The problem at this site is how to cover a largely nonpolar, helical surface while also accommodating the charged side chains around it. Alanine, valine, isoleucine and phenylalanine offer carbon to bury, whereas the nearby arginines, lysines and acids need either water or a polar partner. The target is a DUF7426 family protein from Micrococcales, possibly just one domain of it, and the binder is a 66-residue minibinder with three helices.

Target sequence: MSDTFDLPVAGRTYTIASPPARVGLAQAAAFTIAAAKRKGTPPPPYAVDRYTARYGTGQHEMDQDALGDAWEAMQDDLTLPDLKRAAAAAHIWIVTGSERAALAVLGLDLEEGGSGPKASTTTDEAPTTPPPASTSGTTSPRPASTPR

Starting binder: QTIEEFKRRLESQDTPRGAARVFEEFVDYVRREFRNGRISEREYSRTMNEATDIFLDVKYGAARNQ

Here is the predicted structure of the unmutated complex.
Amino acid sequence: MSDTFDLPVAGRTYTIASPPARVGLAQAAAFTIAAAKRKGTPPPPYAVDRYTARYGTGQHEMDQDALGDAWEAMQDDLTLPDLKRAAAAAHIWIVTGSERAALAVLGLDLEEGGSGPKASTTTDEAPTTPPPASTSGTTSPRPASTPR
Amino acid sequence: QTIEEFKRRLESQDTPRGAARVFEEFVDYVRREFRNGRISEREYSRTMNEATDIFLDVKYGAARNQ
Repeated sequence: MSDTFDLPVAGRTYTIASPPARVGLAQAAAFTIAAAKRKGTPPPPYAVDRYTARYGTGQHEMDQDALGDAWEAMQDDLTLPDLKRAAAAAHIWIVTGSERAALAVLGLDLEEGGSGPKASTTTDEAPTTPPPASTSGTTSPRPASTPR
Repeated sequence: QTIEEFKRRLESQDTPRGAARVFEEFVDYVRREFRNGRISEREYSRTMNEATDIFLDVKYGAARNQ
């Protein structure tokens, strides 16, 4: 997992930093509690303690913790639903380490290949071909070793 | 792979990384089905939205259920 993650939301991009360990562990505890609840089992005491130590007092909020320093600007820039979705994506990145999962949560697809039959994606196009010795205006690396 | 299979696989994961992997794999599968013309754009959008809602519910617990 990198130290930062760029959240593209509502036509803007916000940079989310990896949070302090205490925050990350409290966020991960929420997953553990939810998993136990779905199984119909009591959540482990350590996860309940960790979660409630941070979020049970009213001094901190999960959404604000997940967005960190970006929270102030984002709460002024975004609608409440977009802010909630952005916080959810940041939370997923913090807990799982997966940028792909977080972007999918935002409704943004991180394409691994070409688009489907409909060309309405917001994802970047694959890199262009490499700059071969030829005179073409191509600037990408050689196709034999990477996608073009 | 169906939404029902995805939900079962997701619920069986004991780790956040495992849950993310299941979600990513399902997203990739649905994208391939759309790219290959096996599902419509409407089916793609509905399935992606539903999968995301299910995934977030597992991650945030009952407070995020629909």

Every structure and outcome here comes from computational prediction, and none has been measured.

The starting binder uses mainly its second and third helices. On helix 2, P16, A19, A20 and F23 lie across target F31, V95, T96, A101 and A104. On helix 3, T52, F55, L56, K59 and Y60 cover target F31, A88, H91, I92 and V105. Salt bridges include binder D14 to target K39 and binder D28 to target R100. Each trial makes one edit to the parent, meaning the best binder so far, and is judged against it.

The binder bearing R17A, in helix 2, is predicted to stick to the target about as well as the parent. The arginine donates a hydrogen bond to the backbone of target T96, while alanine only grazes that residue, and the pose shifts. The bond seems to be worth little, perhaps because water can replace it. The parent keeps R17.

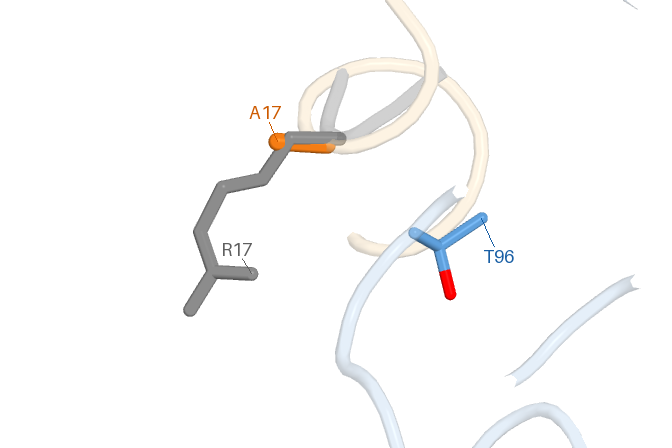
R17A beside target T96, with the old binder overlaid on the new pose, the old side chain in gray, the new one in orange and the target in blue. Dashes in these pictures mark polar contacts in a single prediction; the text follows the consensus of the predictions, so the two can differ.

With Y44F, in helix 3, the modelled interaction is essentially undisturbed. Removing the hydroxyl removes a hydrogen bond to target D109, and the remaining ring finds no lasting contact. This polar link also looks dispensable, but dropping it gains nothing, so Y44 stays.

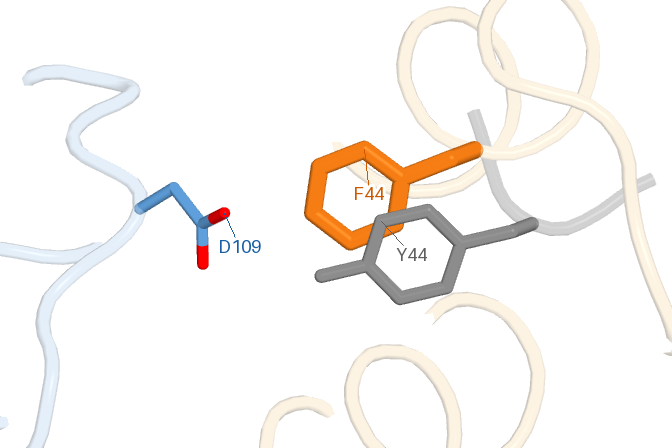
The binder's Y44F edit, shown with target D109.

The next trial tests L56F for its effect on binding, and the prediction is strongly unfavorable. Binder L56 sits in helix 3, nestled against target A88, I92 and V105. With phenylalanine there, the binder can no longer be placed reliably, so there are no new contacts to interpret. Both side chains are hydrophobic, which points to shape: a broad, rigid ring probably cannot fit where the branched leucine does. The edit is discarded.

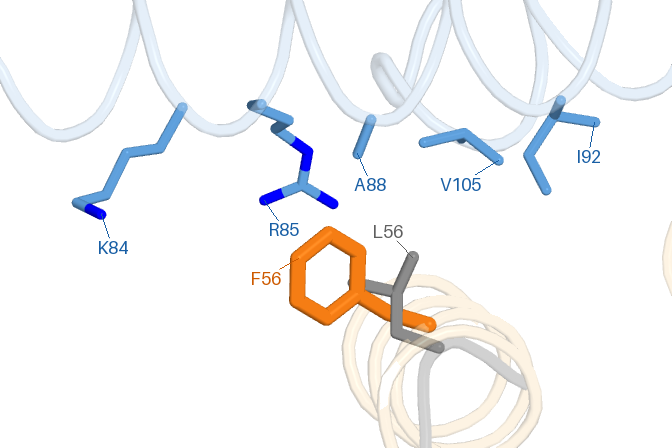
L56F among target K84, R85, A88, I92 and V105.

After D57R, one position along helix 3, the predicted affinity is far lower. The aspartate only brushes target R38, yet the arginine variant has no dependable binding geometry. So slight a contact does not explain the loss. One possibility is electrostatic, since the edit turns a negative charge positive near a target arginine. D57 is retained.

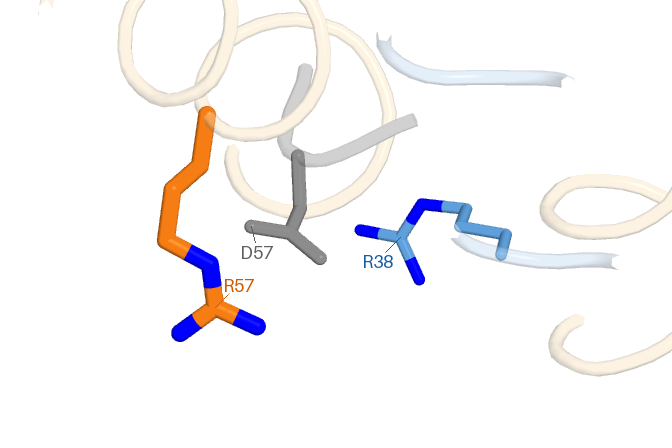
D57R and target R38.

The binder carrying T52V is expected to hold the target better than the parent. Both side chains rest on target V105 from helix 3, and they have nearly the same shape, but valine has a methyl where threonine has a hydroxyl. That plausibly spares the cost of pressing a polar group against a nonpolar one. The pose also shifts: binder A62 and A63 gain contacts with target A34 and I33, respectively, while binder R17 loses its bond to the backbone of target T96. The gain may therefore be only partly local. This variant becomes the parent.

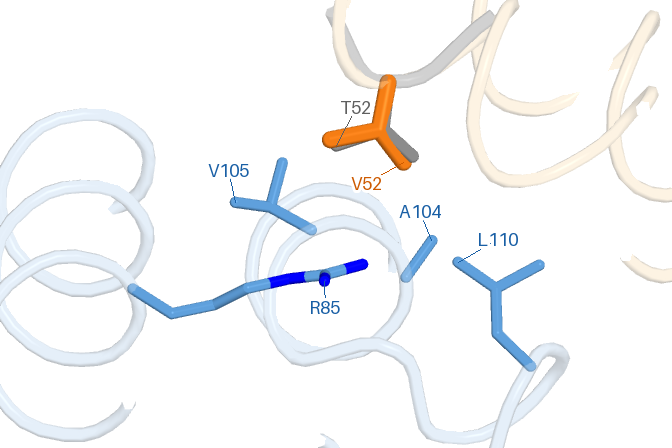
T52V with target R85, A104, V105 and L110, the old binder superimposed on the new pose.

Due to K59H, also in helix 3, the predicted interaction is greatly reinforced. In the current parent, the lysine leans on target F31. Histidine lies against both target F31 and I92, and its backbone forms a hydrogen bond with that of F31. A compact, mostly neutral ring probably suits this aromatic and aliphatic patch better than a flexible cation does. The binder resettles too, bringing its F55 onto target A101, while its P16, F23 and E24 lose touch with target T96, V105 and A101, respectively. K59H joins T52V in the parent.

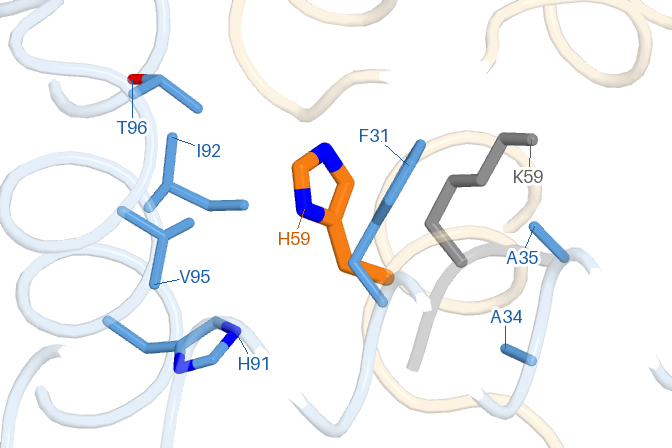
K59H with target residues including F31, A34, H91, I92 and V95.

For E41R, the computed verdict on binding is neutral. Neither glutamate nor arginine at this helix 3 position keeps any contact with the target. Reversing a charge is thus tolerated here, unlike at binder position 57, presumably because this side chain stays in solvent. The parent is unchanged.

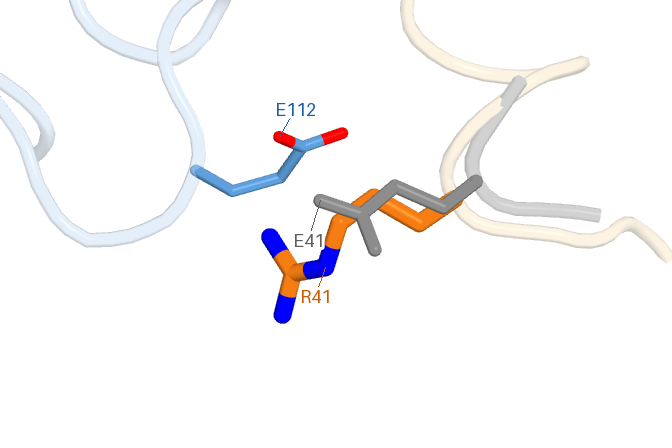
E41R, drawn with target E112.

After P16L, in helix 2, the modelled affinity is much lower. Proline fits against target F31 and V95, and leucine keeps both contacts while also reaching target A28. The contacts alone do not account for the drop. Leucine may be too bulky for close seating, or proline's constrained backbone may help shape the start of the helix. P16 stays.

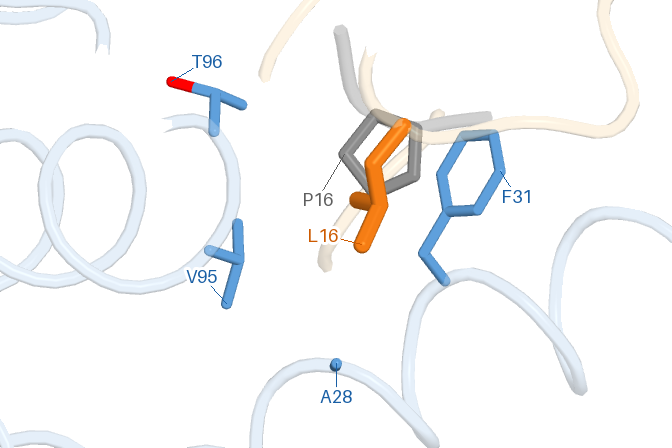
P16L alongside target A28, F31, V95 and T96.

The binder bearing E11L, in helix 1, is predicted to bind about as well as the parent. Leucine lies against target R38 just as glutamate does, and elsewhere binder E24 regains its contact with target A101. Arginine has a hydrocarbon stem as well as a charged tip, which may be why either neighbor serves. The edit is not carried forward.

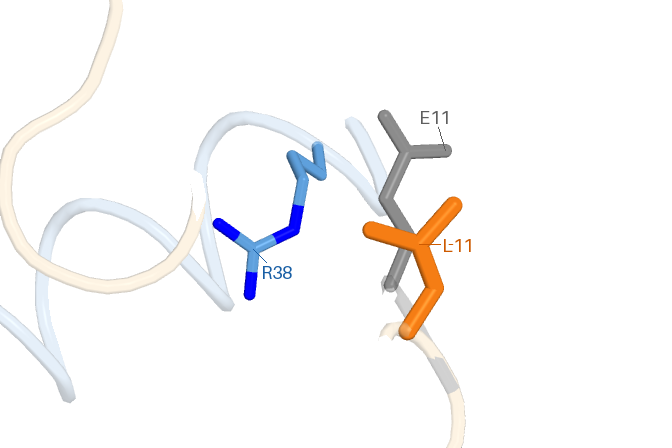
E11L next to target R38.

F34D, in binder helix 2, leaves the computed interaction about where it was. The pose moves, but neither the ring nor the acid engages the target consistently, which probably explains why so drastic a chemical change matters so little. Whether the free binder would be equally stable is a separate question. The parent keeps its phenylalanine.

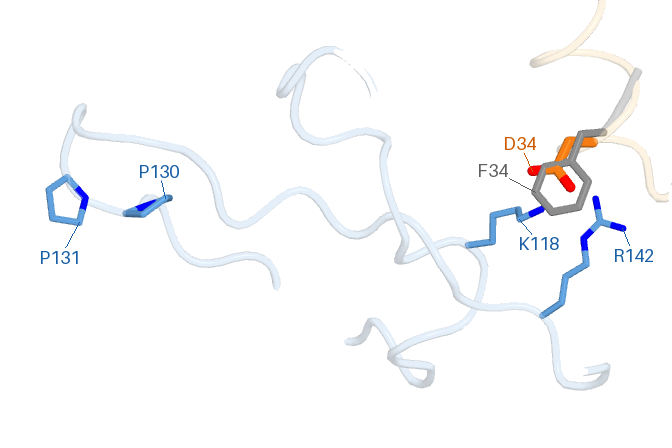
The binder's F34D edit with target K118, P130, P131 and R142.

When E24L is evaluated, the predicted effect on binding is neutral. From helix 2, the glutamate hydrogen-bonds to target S98 and rests against target R100. Leucine gives up the hydrogen bond and, in a shifted pose, touches target R100 and A101. This looks like an even exchange of polar for nonpolar contact, and E24 remains.

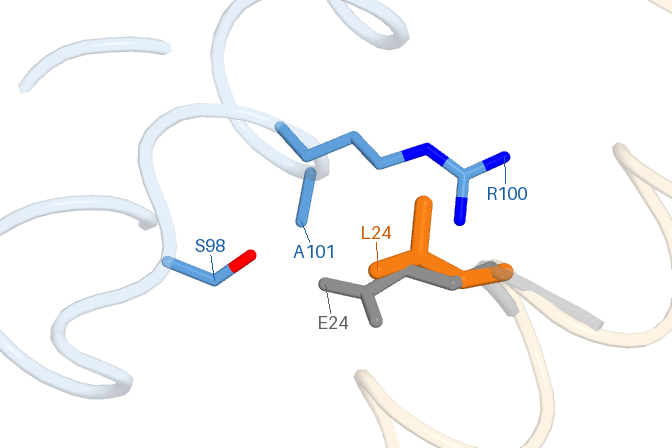
E24L with target S98, R100 and A101.

After R32I, the expected affinity is about the same. Neither side chain at this helix 2 position has a persistent partner on the target. The neighboring binder R31 does come close to target R100, a pairing of like charges, but with no evident net penalty. The edit is set aside.

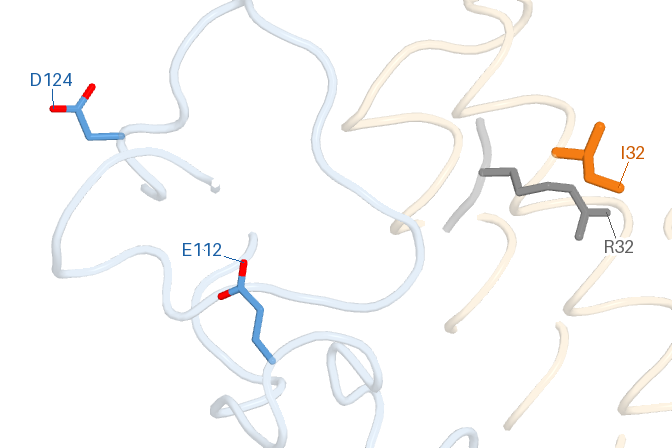
The binder's R32I edit, shown with target E112 and D124.

The binder with A20Y is predicted to stick far worse than the parent. Alanine's methyl group sits directly against target T96, and with tyrosine no trustworthy pose emerges. The likely reading is that helix 2 approaches the target too closely here to leave room for a ring, so a small side chain need not mean an unfilled space. A20 is kept.

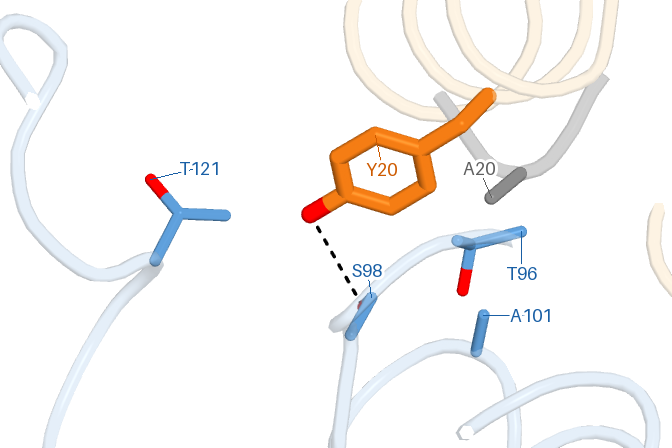
A20Y with target T96, S98, A101 and T121.

Due to P16W, the modelled interaction is severely undermined. Tryptophan retains proline's contacts with target F31 and V95 and adds target A28 and T96. However, the pose shifts, and binder H59 loses its backbone hydrogen bond to target F31. The large ring may be levering the binder out of position. Leucine and tryptophan both touch more of the target and both fare much worse, which suggests that proline's compactness or its backbone constraint is what matters. The parent retains P16.

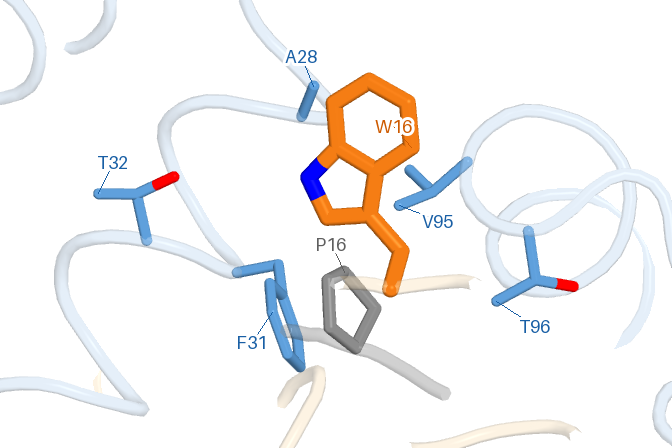
P16W among target A28, F31, T32, V95 and T96.

The call on F55Y, in helix 3, is neutral for predicted binding. Phenylalanine contacts target I92, A101 and V105, and tyrosine keeps I92 and V105. Meanwhile, binder F23 and E24 pick up target V105 and A101, respectively, and binder R31 approaches the similarly charged target R100. The interface appears to absorb the hydroxyl through small adjustments while the ring goes on doing its job. F55 stays.

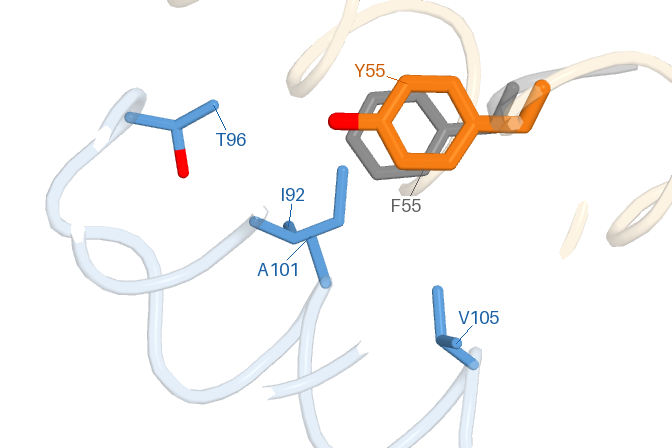
F55Y with target I92, T96, A101 and V105.

After T15N, in the loop leading into helix 2, the computed affinity is essentially unchanged. Both small polar residues merely skim target F31. The pose shifts and binder R31 again nears target R100, without an apparent overall cost. The edit is not adopted.

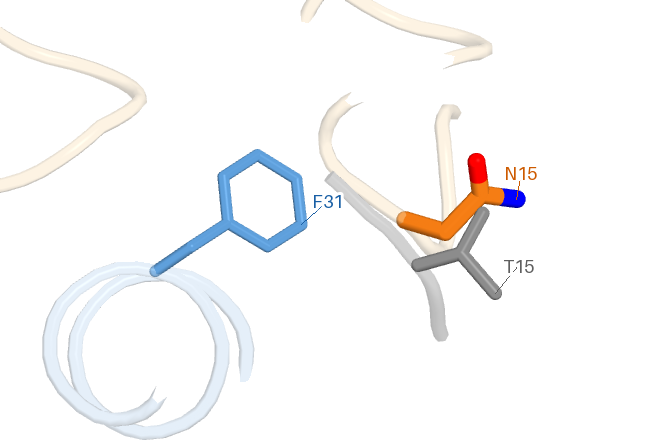
T15N beside target F31.

The best design overall is the starting binder with T52V and K59H. It is predicted to bind far better than the start, and its interface is modelled with confidence. The hydrogen bond from binder R17 to the backbone of target T96, lost with T52V, is present again in this model.

Final binder: QTIEEFKRRLESQDTPRGAARVFEEFVDYVRREFRNGRISEREYSRTMNEAVDIFLDVHYGAARNQ

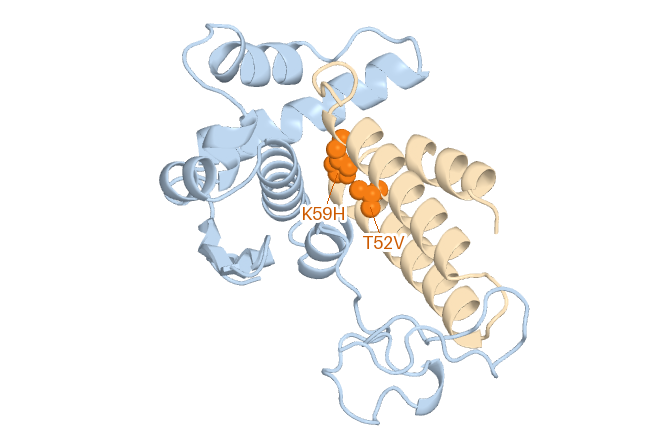
The whole final complex, with the target in pale blue, the binder in pale orange and the side chains changed by T52V and K59H as orange spheres.

For this target, the predictions favor a closely fitted, mostly nonpolar face built from two helices. On binder helix 3, that means valine at 52 against target V105, leucine at 56 against target A88, I92 and V105, and histidine at 59 against target F31 and I92. Either phenylalanine or tyrosine serves at binder position 55. On helix 2, they favor compact residues, with proline at 16 against target F31 and V95 and alanine at 20 against target T96. Binder A19, F23, V58 and Y60 extend the packing, and binder D14 and D28 form salt bridges with target K39 and R100, though no trial tests those positions.

The predictions are much less particular at binder positions 11, 15, 17, 24, 32, 34, 41 and 44, where the edits tried make little difference even when a hydrogen bond is lost. What they disfavor is added bulk at binder positions 16, 20 and 56, and arginine in place of the binder's D57, near target R38.